Designing a minibinder against a bacterial DUF4177 protein

The target is a bacterial protein containing a DUF4177 domain, and the sequence used may cover only that domain.

Target sequence: MMYKVVEISTVTDEEIERTVNEWASKGYAFASIHFVTSQASRRPVMAFLFFTAPGEGASQGAAGRSEA

Starting binder, a helical design of 86 residues: SEKKEWIKRMIKINIFIAKYFADGDDDVKKILKKLKKAIDTGDDSELREILKKIKDLYKKYKKKGDEKIVNTLETLIELVEDLLND

The two are predicted to dock like this:
């Protein structure tokens, strides 16, 4: 399984959605997310988005691939 | 408070993730839309009703064996419970 990994430095729903939609338009399917948290505040300071190559997760409803 | 604000942010992120993995499920879309609205208003009674429905969706998807949505719904349950107890 080959993944594309995208780093997010502004951890918000808006930025994550924008990034997922951007890569969906290129045929990549969002597979998973990993959050990096600050020890002191426990809020996420970074996230890593993992995408699968075109065709591997294409049946999942990425925004660019679904009628919705 | 700052703790409540990042919990709400994490809920919003997990709403998007849940909708992504359960795409095409109108029940998921409806309840998560209500959740987003309820965290903005701070209505604990509404949050508790929504929490019951999210737990029902969790059971549904756990029976199906869909691990990605199950893990995301479990995270949402924990976050909403944290919000209610803060």
């Amino acid at each position: 399984m080959m993944y594309k990994v995208v780093e997010i430095s502004t951890v918000t729903d808006e930025e994550i959605e924008r990034t997922v939609n951007e890569w969906a338009s290129k045929g990549y399917a969002f597979a998973s997310i990993h959050f990096v948290t600050s020890q002191a505040s426990r809020r996420p300071v970074m996230a890593f988005l993992f995408f699968t190559a075109p065709g591997e997760g294409a049946s999942q409803g990425a925004a660019g691939r679904s009628e919705a | 408070s700052e703790k409540k604000e990042w919990i709400k942010r994490m809920i919003k992120i997990n709403i998007f993730i849940a909708k992504y993995f359960a795409d095409g499920d109108d029940d998921v879309k409806k309840i998560l839309k209500k959740l987003k609205k309820a965290i903005d208003t701070g209505d604990d009674s509404e949050l508790r009703e929504i929490l019951k429905k999210i737990k029902d969706l969790y059971k549904k998807y756990k029976k199906k064996g869909d691990e990605k949505i199950v893990n995301t719904l479990e995270t949402l349950i924990e976050l909403v419970e944290d919000l209610l107890n803060d």

The site on the target spans a helix (Asp13, Ile16, Glu17, Val20), the loop before it (Val11, Thr12), a strand (Phe30 to Phe35) and a loop running from Ala40 to Pro44. The binder meets it mainly with its first helix. Every structure and every effect on binding here is computed, not measured. Each mutant is made from the incumbent, the best design so far, and compared with it.

Where does M10P+D23Y stand relative to the starting design? Binder Met10 rests against target Phe35 and Pro44, while binder Asp23, in a loop, has no lasting target contact.

Prediction: Far behind, with no reliable bound structure. Proline probably disrupts the first helix as well as removing a long nonpolar side chain, though Tyr23 may contribute.

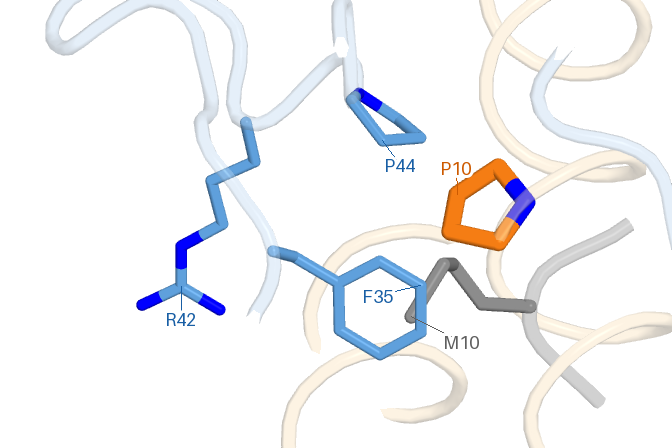
M10P near target Phe35, Arg42 and Pro44, with the old side chain gray, the new one orange and target residues blue. Only one of the repeated predictions is pictured each time, with dashes for its possible hydrogen bonds; the text goes by what most predictions agree on, which may be fewer bonds.

Does binding go down after Y20R+D23E? Binder Tyr20 lies against target Val20 and Phe30 and hydrogen-bonds to the Phe30 backbone; binder Asp23 makes no regular contact.

Prediction: Yes, it goes down. Arg20 keeps only the contact with target Val20, and Glu23 gains none. A flexible, charged side chain likely covers this nonpolar patch less well than a ring.

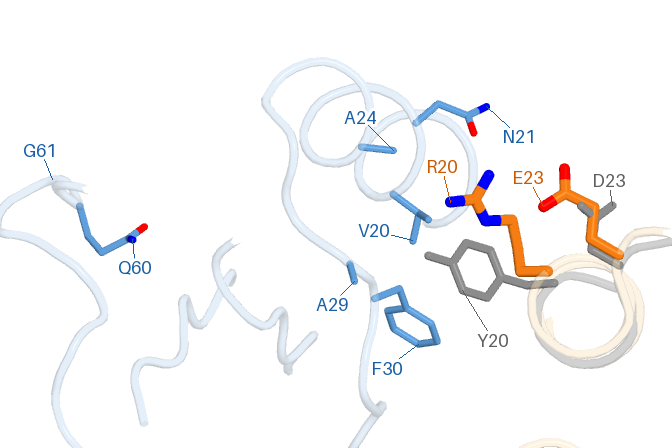
Y20R+D23E with target Val20, Ala29 and Phe30.

What does Y20F+D23L do to the interaction? It removes the hydroxyl from binder Tyr20, the residue bonded to the target Phe30 backbone, and makes the noncontacting loop position nonpolar.

Prediction: It loosens the interaction greatly, and the binder's placement becomes uncertain. A ring alone may not suffice at position 20, but leucine in the loop could equally be responsible.

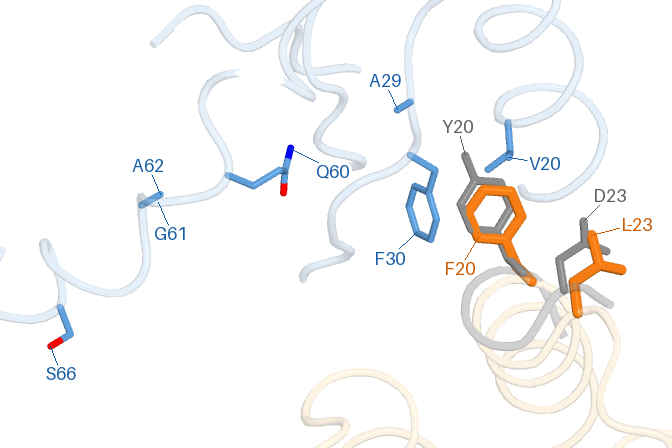
Y20F+D23L with target Val20, Ala29 and Phe30.

Is F21G+D23N the better binder? Binder Phe21 leans on target Phe30, and binder Asp23 has no stable partner on the target.

Prediction: No, it is far worse, with no trustworthy binding mode. Glycine removes an aromatic contact and tends to destabilize helices, a likelier cause than the mild loop change.

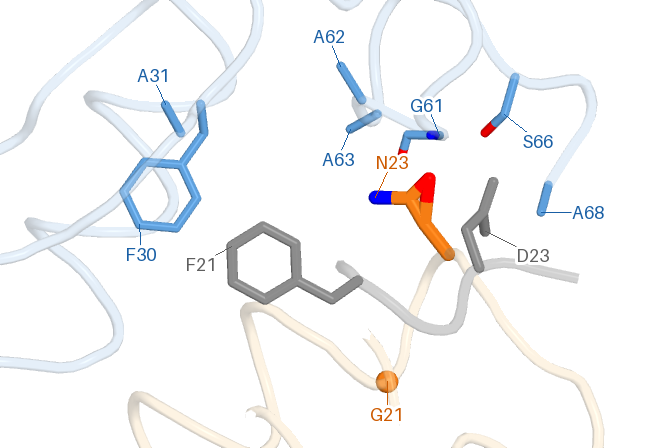
F21G+D23N laid onto the earlier design's pose, near target Phe30 and Ala31.

Does R9E+D23P weaken the interaction? Binder Arg9, in the first helix, touches target Thr12, while binder Asp23 sits in the loop without a regular contact.

Prediction: No, the interaction tightens, and this mutant becomes the incumbent. Glu9 keeps the Thr12 contact and hydrogen-bonds to the backbone of target Asp13, despite lying near the like charges of target Asp13 and Glu14. Pro23 makes no lasting contact but may stiffen the loop. Either mutation could account for the gain.

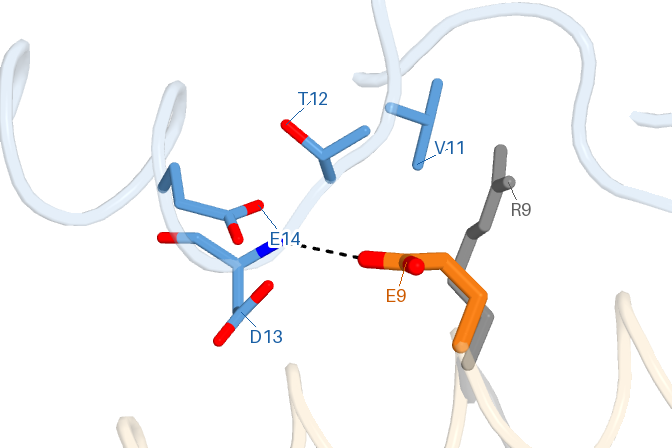
R9E with target Val11, Thr12, Asp13 and Glu14.

Where does F16Y+I17L stand against the incumbent? Binder Phe16 covers Ile16, Glu17 and Val20 on the target helix, and binder Ile17 touches Phe30 on the target strand.

Prediction: Ahead, so both mutations are kept. Tyr16 contacts target Ile16 and Glu17 but no longer Val20, while Leu17 reaches both Phe30 and Ile33. Leucine may fit the strand better, and tyrosine may suit the partly polar helix surface, but their effects are not separated.

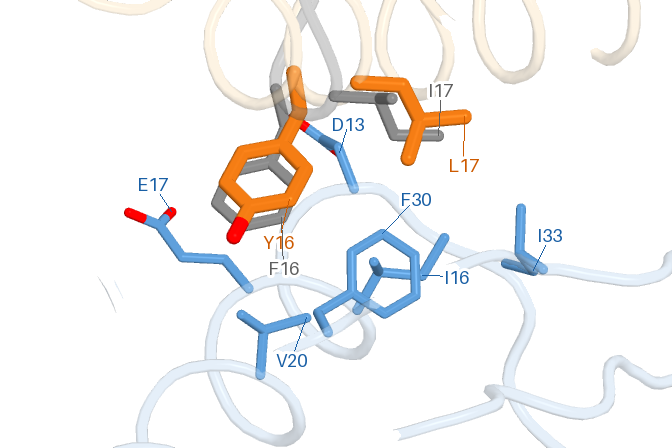
F16Y+I17L with target Ile16, Glu17, Val20, Phe30 and Ile33.

Does binding drop after Y16K+K68Q? Binder Tyr16 sits against target Ile16 and Glu17, and Lys68, in the binder's fourth helix, hydrogen-bonds to the backbone of target Ala31.

Prediction: Yes, it drops steeply. Lys16 forms salt bridges with target Asp13 and Glu17 but leaves Ile16, while Gln68 preserves the backbone bond. Exposed charge pairs apparently do not make up for a ring covering nonpolar surface.

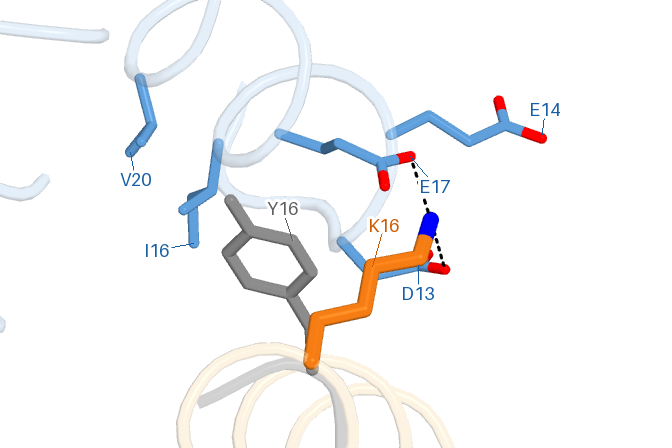
Y16K with target Asp13, Ile16 and Glu17.

What does I13M+Y20T do to the interaction? Binder Ile13 nestles among target Val11, Thr12, Asp13, Ile16 and Phe35, and binder Tyr20 touches target Phe30 and bonds to its backbone.

Prediction: It loosens the interaction severely, leaving no dependable model of the complex. Methionine may fit poorly where compact isoleucine sat, and threonine is probably too short to stand in for tyrosine.

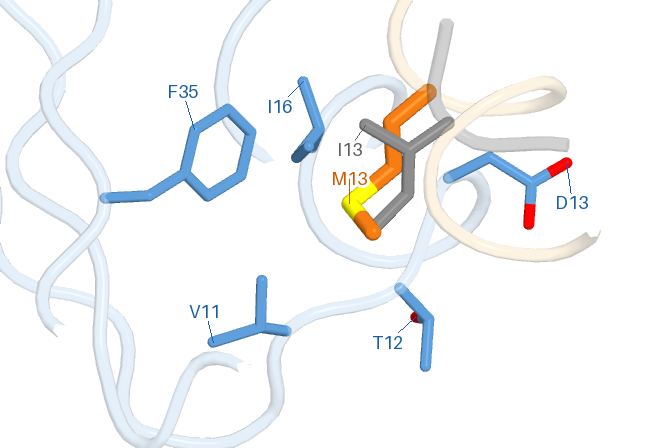
I13M with target Val11, Thr12, Asp13, Ile16 and Phe35.

Is E9W+M10F the better binder? Binder Glu9 touches target Thr12 and bonds to the Asp13 backbone, while binder Met10 contacts target Phe35 and Pro44.

Prediction: No, it is much worse. Trp9 meets target Val11 and Arg43 and bonds to the Val11 backbone, and Phe10 retains only Phe35. Binder Lys12 also loses touch with target Asp13, suggesting that the two bulky rings displace the helix.

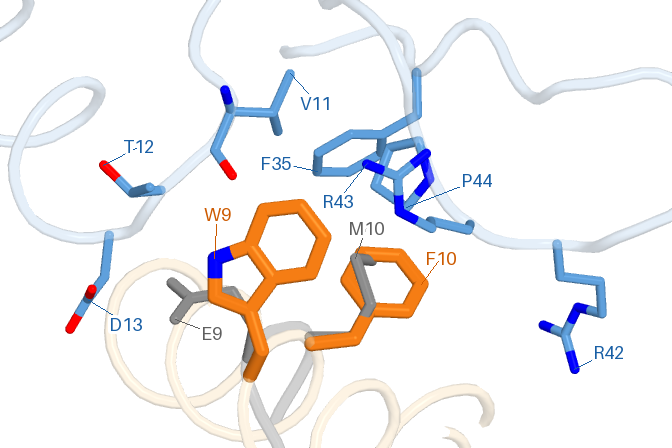
E9W+M10F with target Val11, Phe35, Arg43 and Pro44.

Does E9L+M10V weaken the interaction? These smaller nonpolar residues replace binder Glu9, beside target Thr12 and Asp13, and binder Met10, against target Phe35 and Pro44.

Prediction: Yes, it weakens it greatly. Leu9 still touches target Thr12 but lacks the backbone hydrogen bond, and Val10 reaches only Pro44. Losing a polar anchor and methionine's length together plausibly explains the fall.

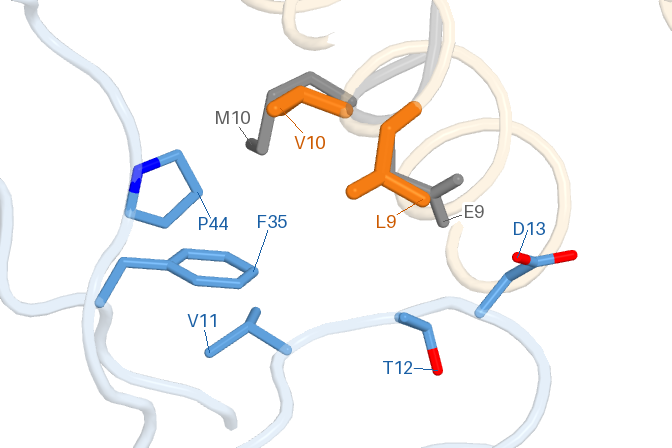
E9L+M10V with target Thr12, Asp13, Phe35 and Pro44.

How does Y16A+L17A compare with the incumbent? Binder Tyr16 contacts target Ile16 and Glu17, and binder Leu17 contacts target Phe30 and Ile33.

Prediction: It falls far behind, and no convincing complex emerges. Alanine suits a helix, so the likely cause is lost packing across the middle of the site.

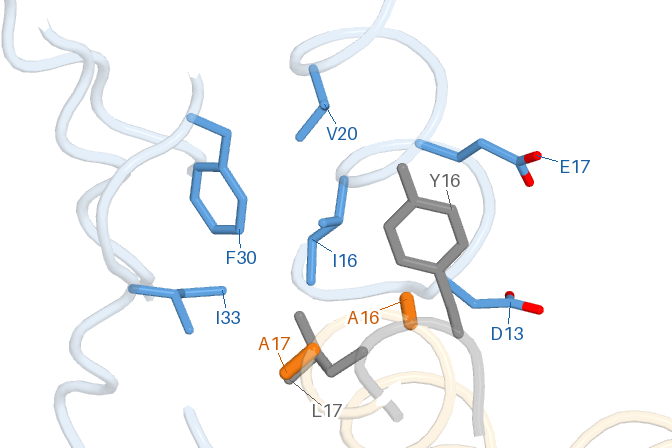
Y16A+L17A with target Ile16, Glu17, Phe30 and Ile33.

Does binding go down after E2K+M10L? Binder Glu2 forms a salt bridge with target Arg43, and binder Met10 lies against target Phe35 and Pro44.

Prediction: Yes, it goes down. Lys2 finds no regular partner, and Leu10 touches target Pro44 alone. Leucine may lack methionine's reach, and the lost salt bridge could matter as well.

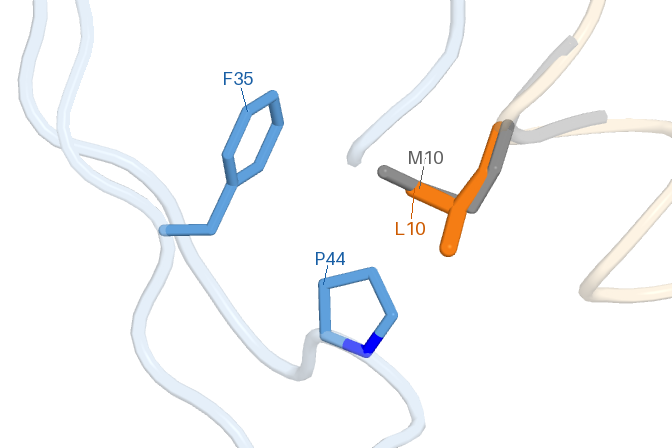
M10L with target Phe35 and Pro44.

What does E9D+L17R do to the interaction? Binder Glu9 bonds to the backbone of target Asp13 and touches Thr12, while binder Leu17 rests on target Phe30 and Ile33.

Prediction: It loosens the interaction sharply, and the bound arrangement cannot be trusted. Arginine would put a charge against nonpolar strand residues, and aspartate is shorter and less comfortable in a helix than glutamate. Both may hurt.

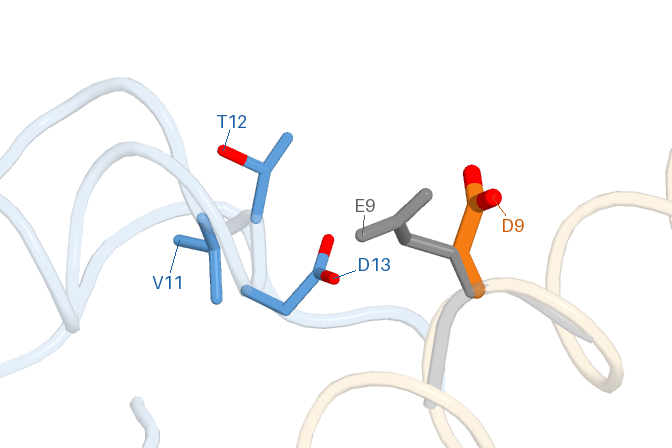
E9D laid onto the earlier design's pose, beside target Val11, Thr12 and Asp13.

Is E2R+I13F+Y20Q the better binder? Binder Glu2 pairs with target Arg43, binder Ile13 fills the space between target Val11, Ile16 and Phe35, and binder Tyr20 engages target Phe30.

Prediction: No, it is far worse, with no well-defined position on the target. Phenylalanine may crowd the space at position 13 while glutamine gives up the ring at 20, but the three effects cannot be untangled.

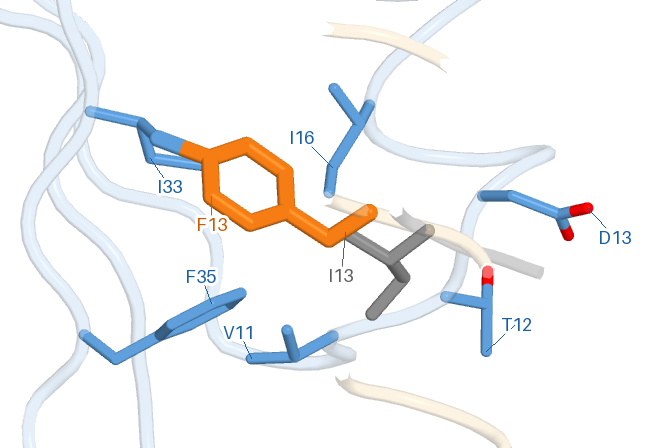
I13F with target Val11, Ile16, Ile33 and Phe35.

Does K3F+W6E weaken the interaction? In the incumbent, binder Lys3 has no lasting target contact, and binder Trp6 lies against target Arg42 and Arg43.

Prediction: No, the interaction tightens, and this mutant takes over as incumbent. Phe3 rests against target Arg42, while Glu6 hydrogen-bonds to target Ser41 and the Arg42 backbone and forms a salt bridge with Arg43. Binder Glu9 leaves target Thr12 and Asp13 to pair with Arg43 too. Elsewhere, binder Ile7 meets target Arg42, and binder Lys36 pairs with target Asp13. Acidic side chains plus a neighboring ring seem to complement this arginine-bearing loop.

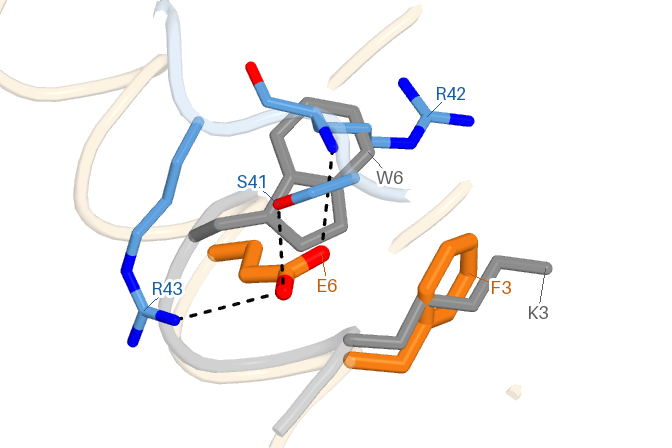
K3F+W6E with target Ser41, Arg42 and Arg43.

Where does E2R+F21W+T75E stand? Binder Glu2 pairs with target Arg43, binder Phe21 touches target Phe30, and Thr75, in the binder's fourth helix, makes no regular contact.

Prediction: Ahead of the incumbent, which it replaces. Trp21 spreads across target Phe30, Ala31 and Ser32, Arg2 only grazes target Ala40, and Glu75 gains no contact. The Glu2 salt bridge is gone, as is binder Tyr20's bond to the target Phe30 backbone, so neither is indispensable here. The larger ring is the likeliest source of the gain, although it is not tested alone.

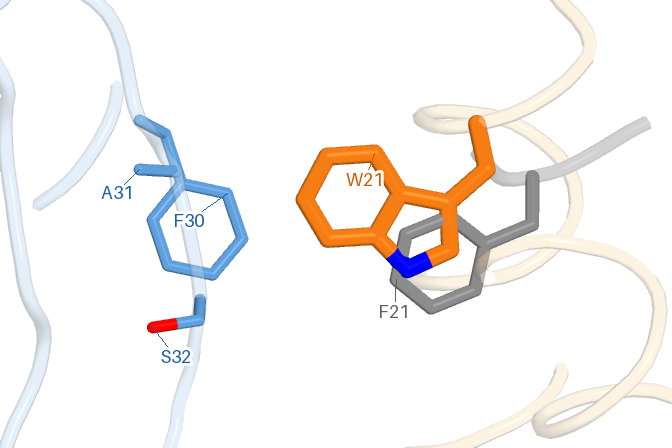
F21W with target Phe30, Ala31 and Ser32.

Does binding decline after F3K+E6W+Y16F, which restores three starting residues? Binder Phe3 touches target Arg42, binder Glu6 bonds to target Ser41, Arg42 and Arg43, and binder Tyr16 contacts target Ile16 and Glu17.

Prediction: Yes, by a wide margin. Lys3 makes no lasting contact, and Trp6 lies against both target arginines without the polar bonds. Binder Glu9 abandons target Arg43 and returns to Thr12 and Asp13. Phe16 regains target Val20, so the dismantled network at the loop is the more probable cause.

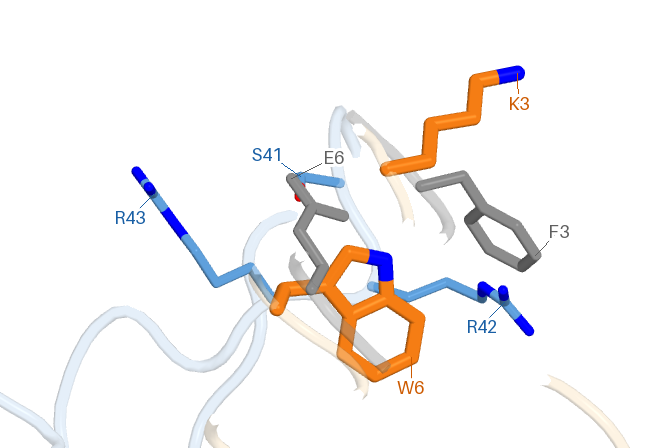
F3K+E6W with target Ser41, Arg42 and Arg43.

What does F3L+Y20R do to the interaction? Binder Phe3 lies against target Arg42, and binder Tyr20 against target Val20 and Phe30.

Prediction: It loosens the interaction considerably. Leu3 loses hold of the target, and Arg20 keeps only Phe30. Binder Glu6 also loses its salt bridge with target Arg43 and its packing against Ser41. The two rings probably help seat opposite ends of the helix.

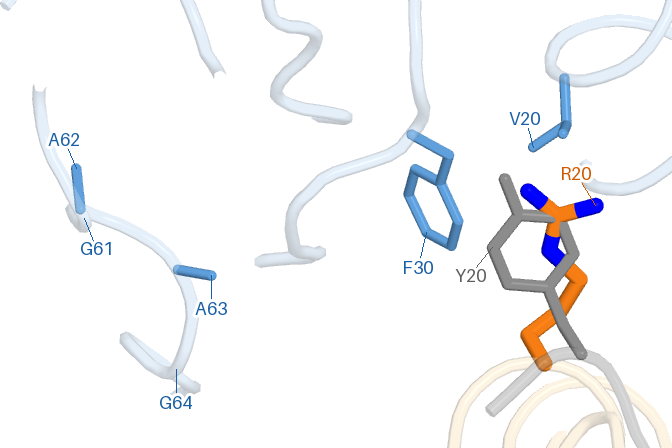
Y20R with target Val20 and Phe30.

Is L17F+P23A+K68I the better binder? Binder Leu17 now touches target Phe30, Ile33 and Phe35, binder Pro23 has no regular contact, and binder Lys68 bonds to the target Ala31 backbone.

Prediction: No, it is worse. Phe17 trades target Phe35 for Ile16, Ala23 stays uninvolved, and Ile68 merely brushes target Gly64. The lost hydrogen bond, altered packing or a more flexible loop could each contribute.

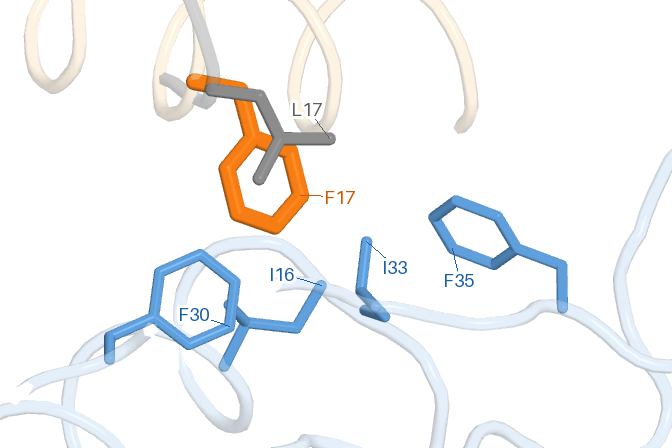
L17F with target Ile16, Phe30, Ile33 and Phe35.

The best design overall is therefore the E2R+F21W+T75E mutant, which also inherits R9E+D23P, F16Y+I17L and K3F+W6E. It is predicted to bind far better than the starting design, with a confidently modelled interface.

Final sequence: SRFKEEIKEMIKINIYLAKYWAPGDDDVKKILKKLKKAIDTGDDSELREILKKIKDLYKKYKKKGDEKIVNTLEELIELVEDLLND

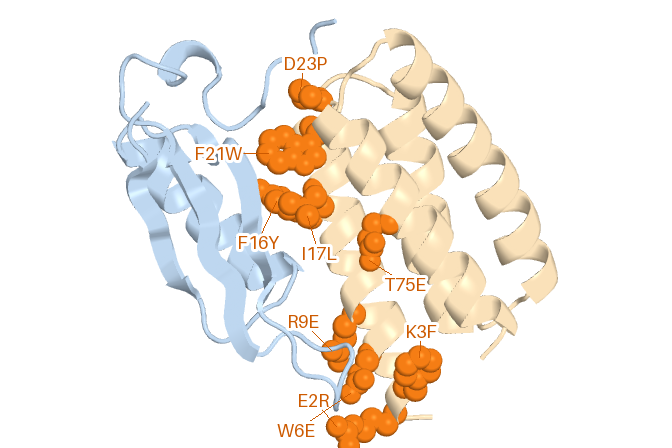
The final complex, with the target pale blue, the binder pale orange and side chains that differ from the start as orange spheres.

What does this target want from a binder? The predictions favor a helix with a nonpolar middle and an acidic patch facing the target's arginine loop, although mutations are always tested in combination. In the middle, they favor binder Ile13 among target Val11, Ile16 and Phe35, a long, flexible Met10 by target Pro44, and Leu17 against target Phe30, Ile33 and Phe35. Rings flank these: binder Tyr16 over the target helix, Tyr20 between target Val20 and Phe30, and Trp21 along the strand.

At the loop, the predictions favor binder Glu6 and Glu9 paired with target Arg43, and Phe3 against target Arg42. The binder's fourth helix adds a hydrogen bond from Lys68 to the target Ala31 backbone and a salt bridge from Asp82 to target Arg42.

They disfavor proline or glycine in the contact helix, basic or very small residues at binder positions 16, 17 and 20, and extra bulk at 9, 10 and 13. Every mutant that replaces Met10, Ile13 or Tyr20 is predicted to bind less well, and new salt bridges appear a poor trade when they cost nonpolar packing.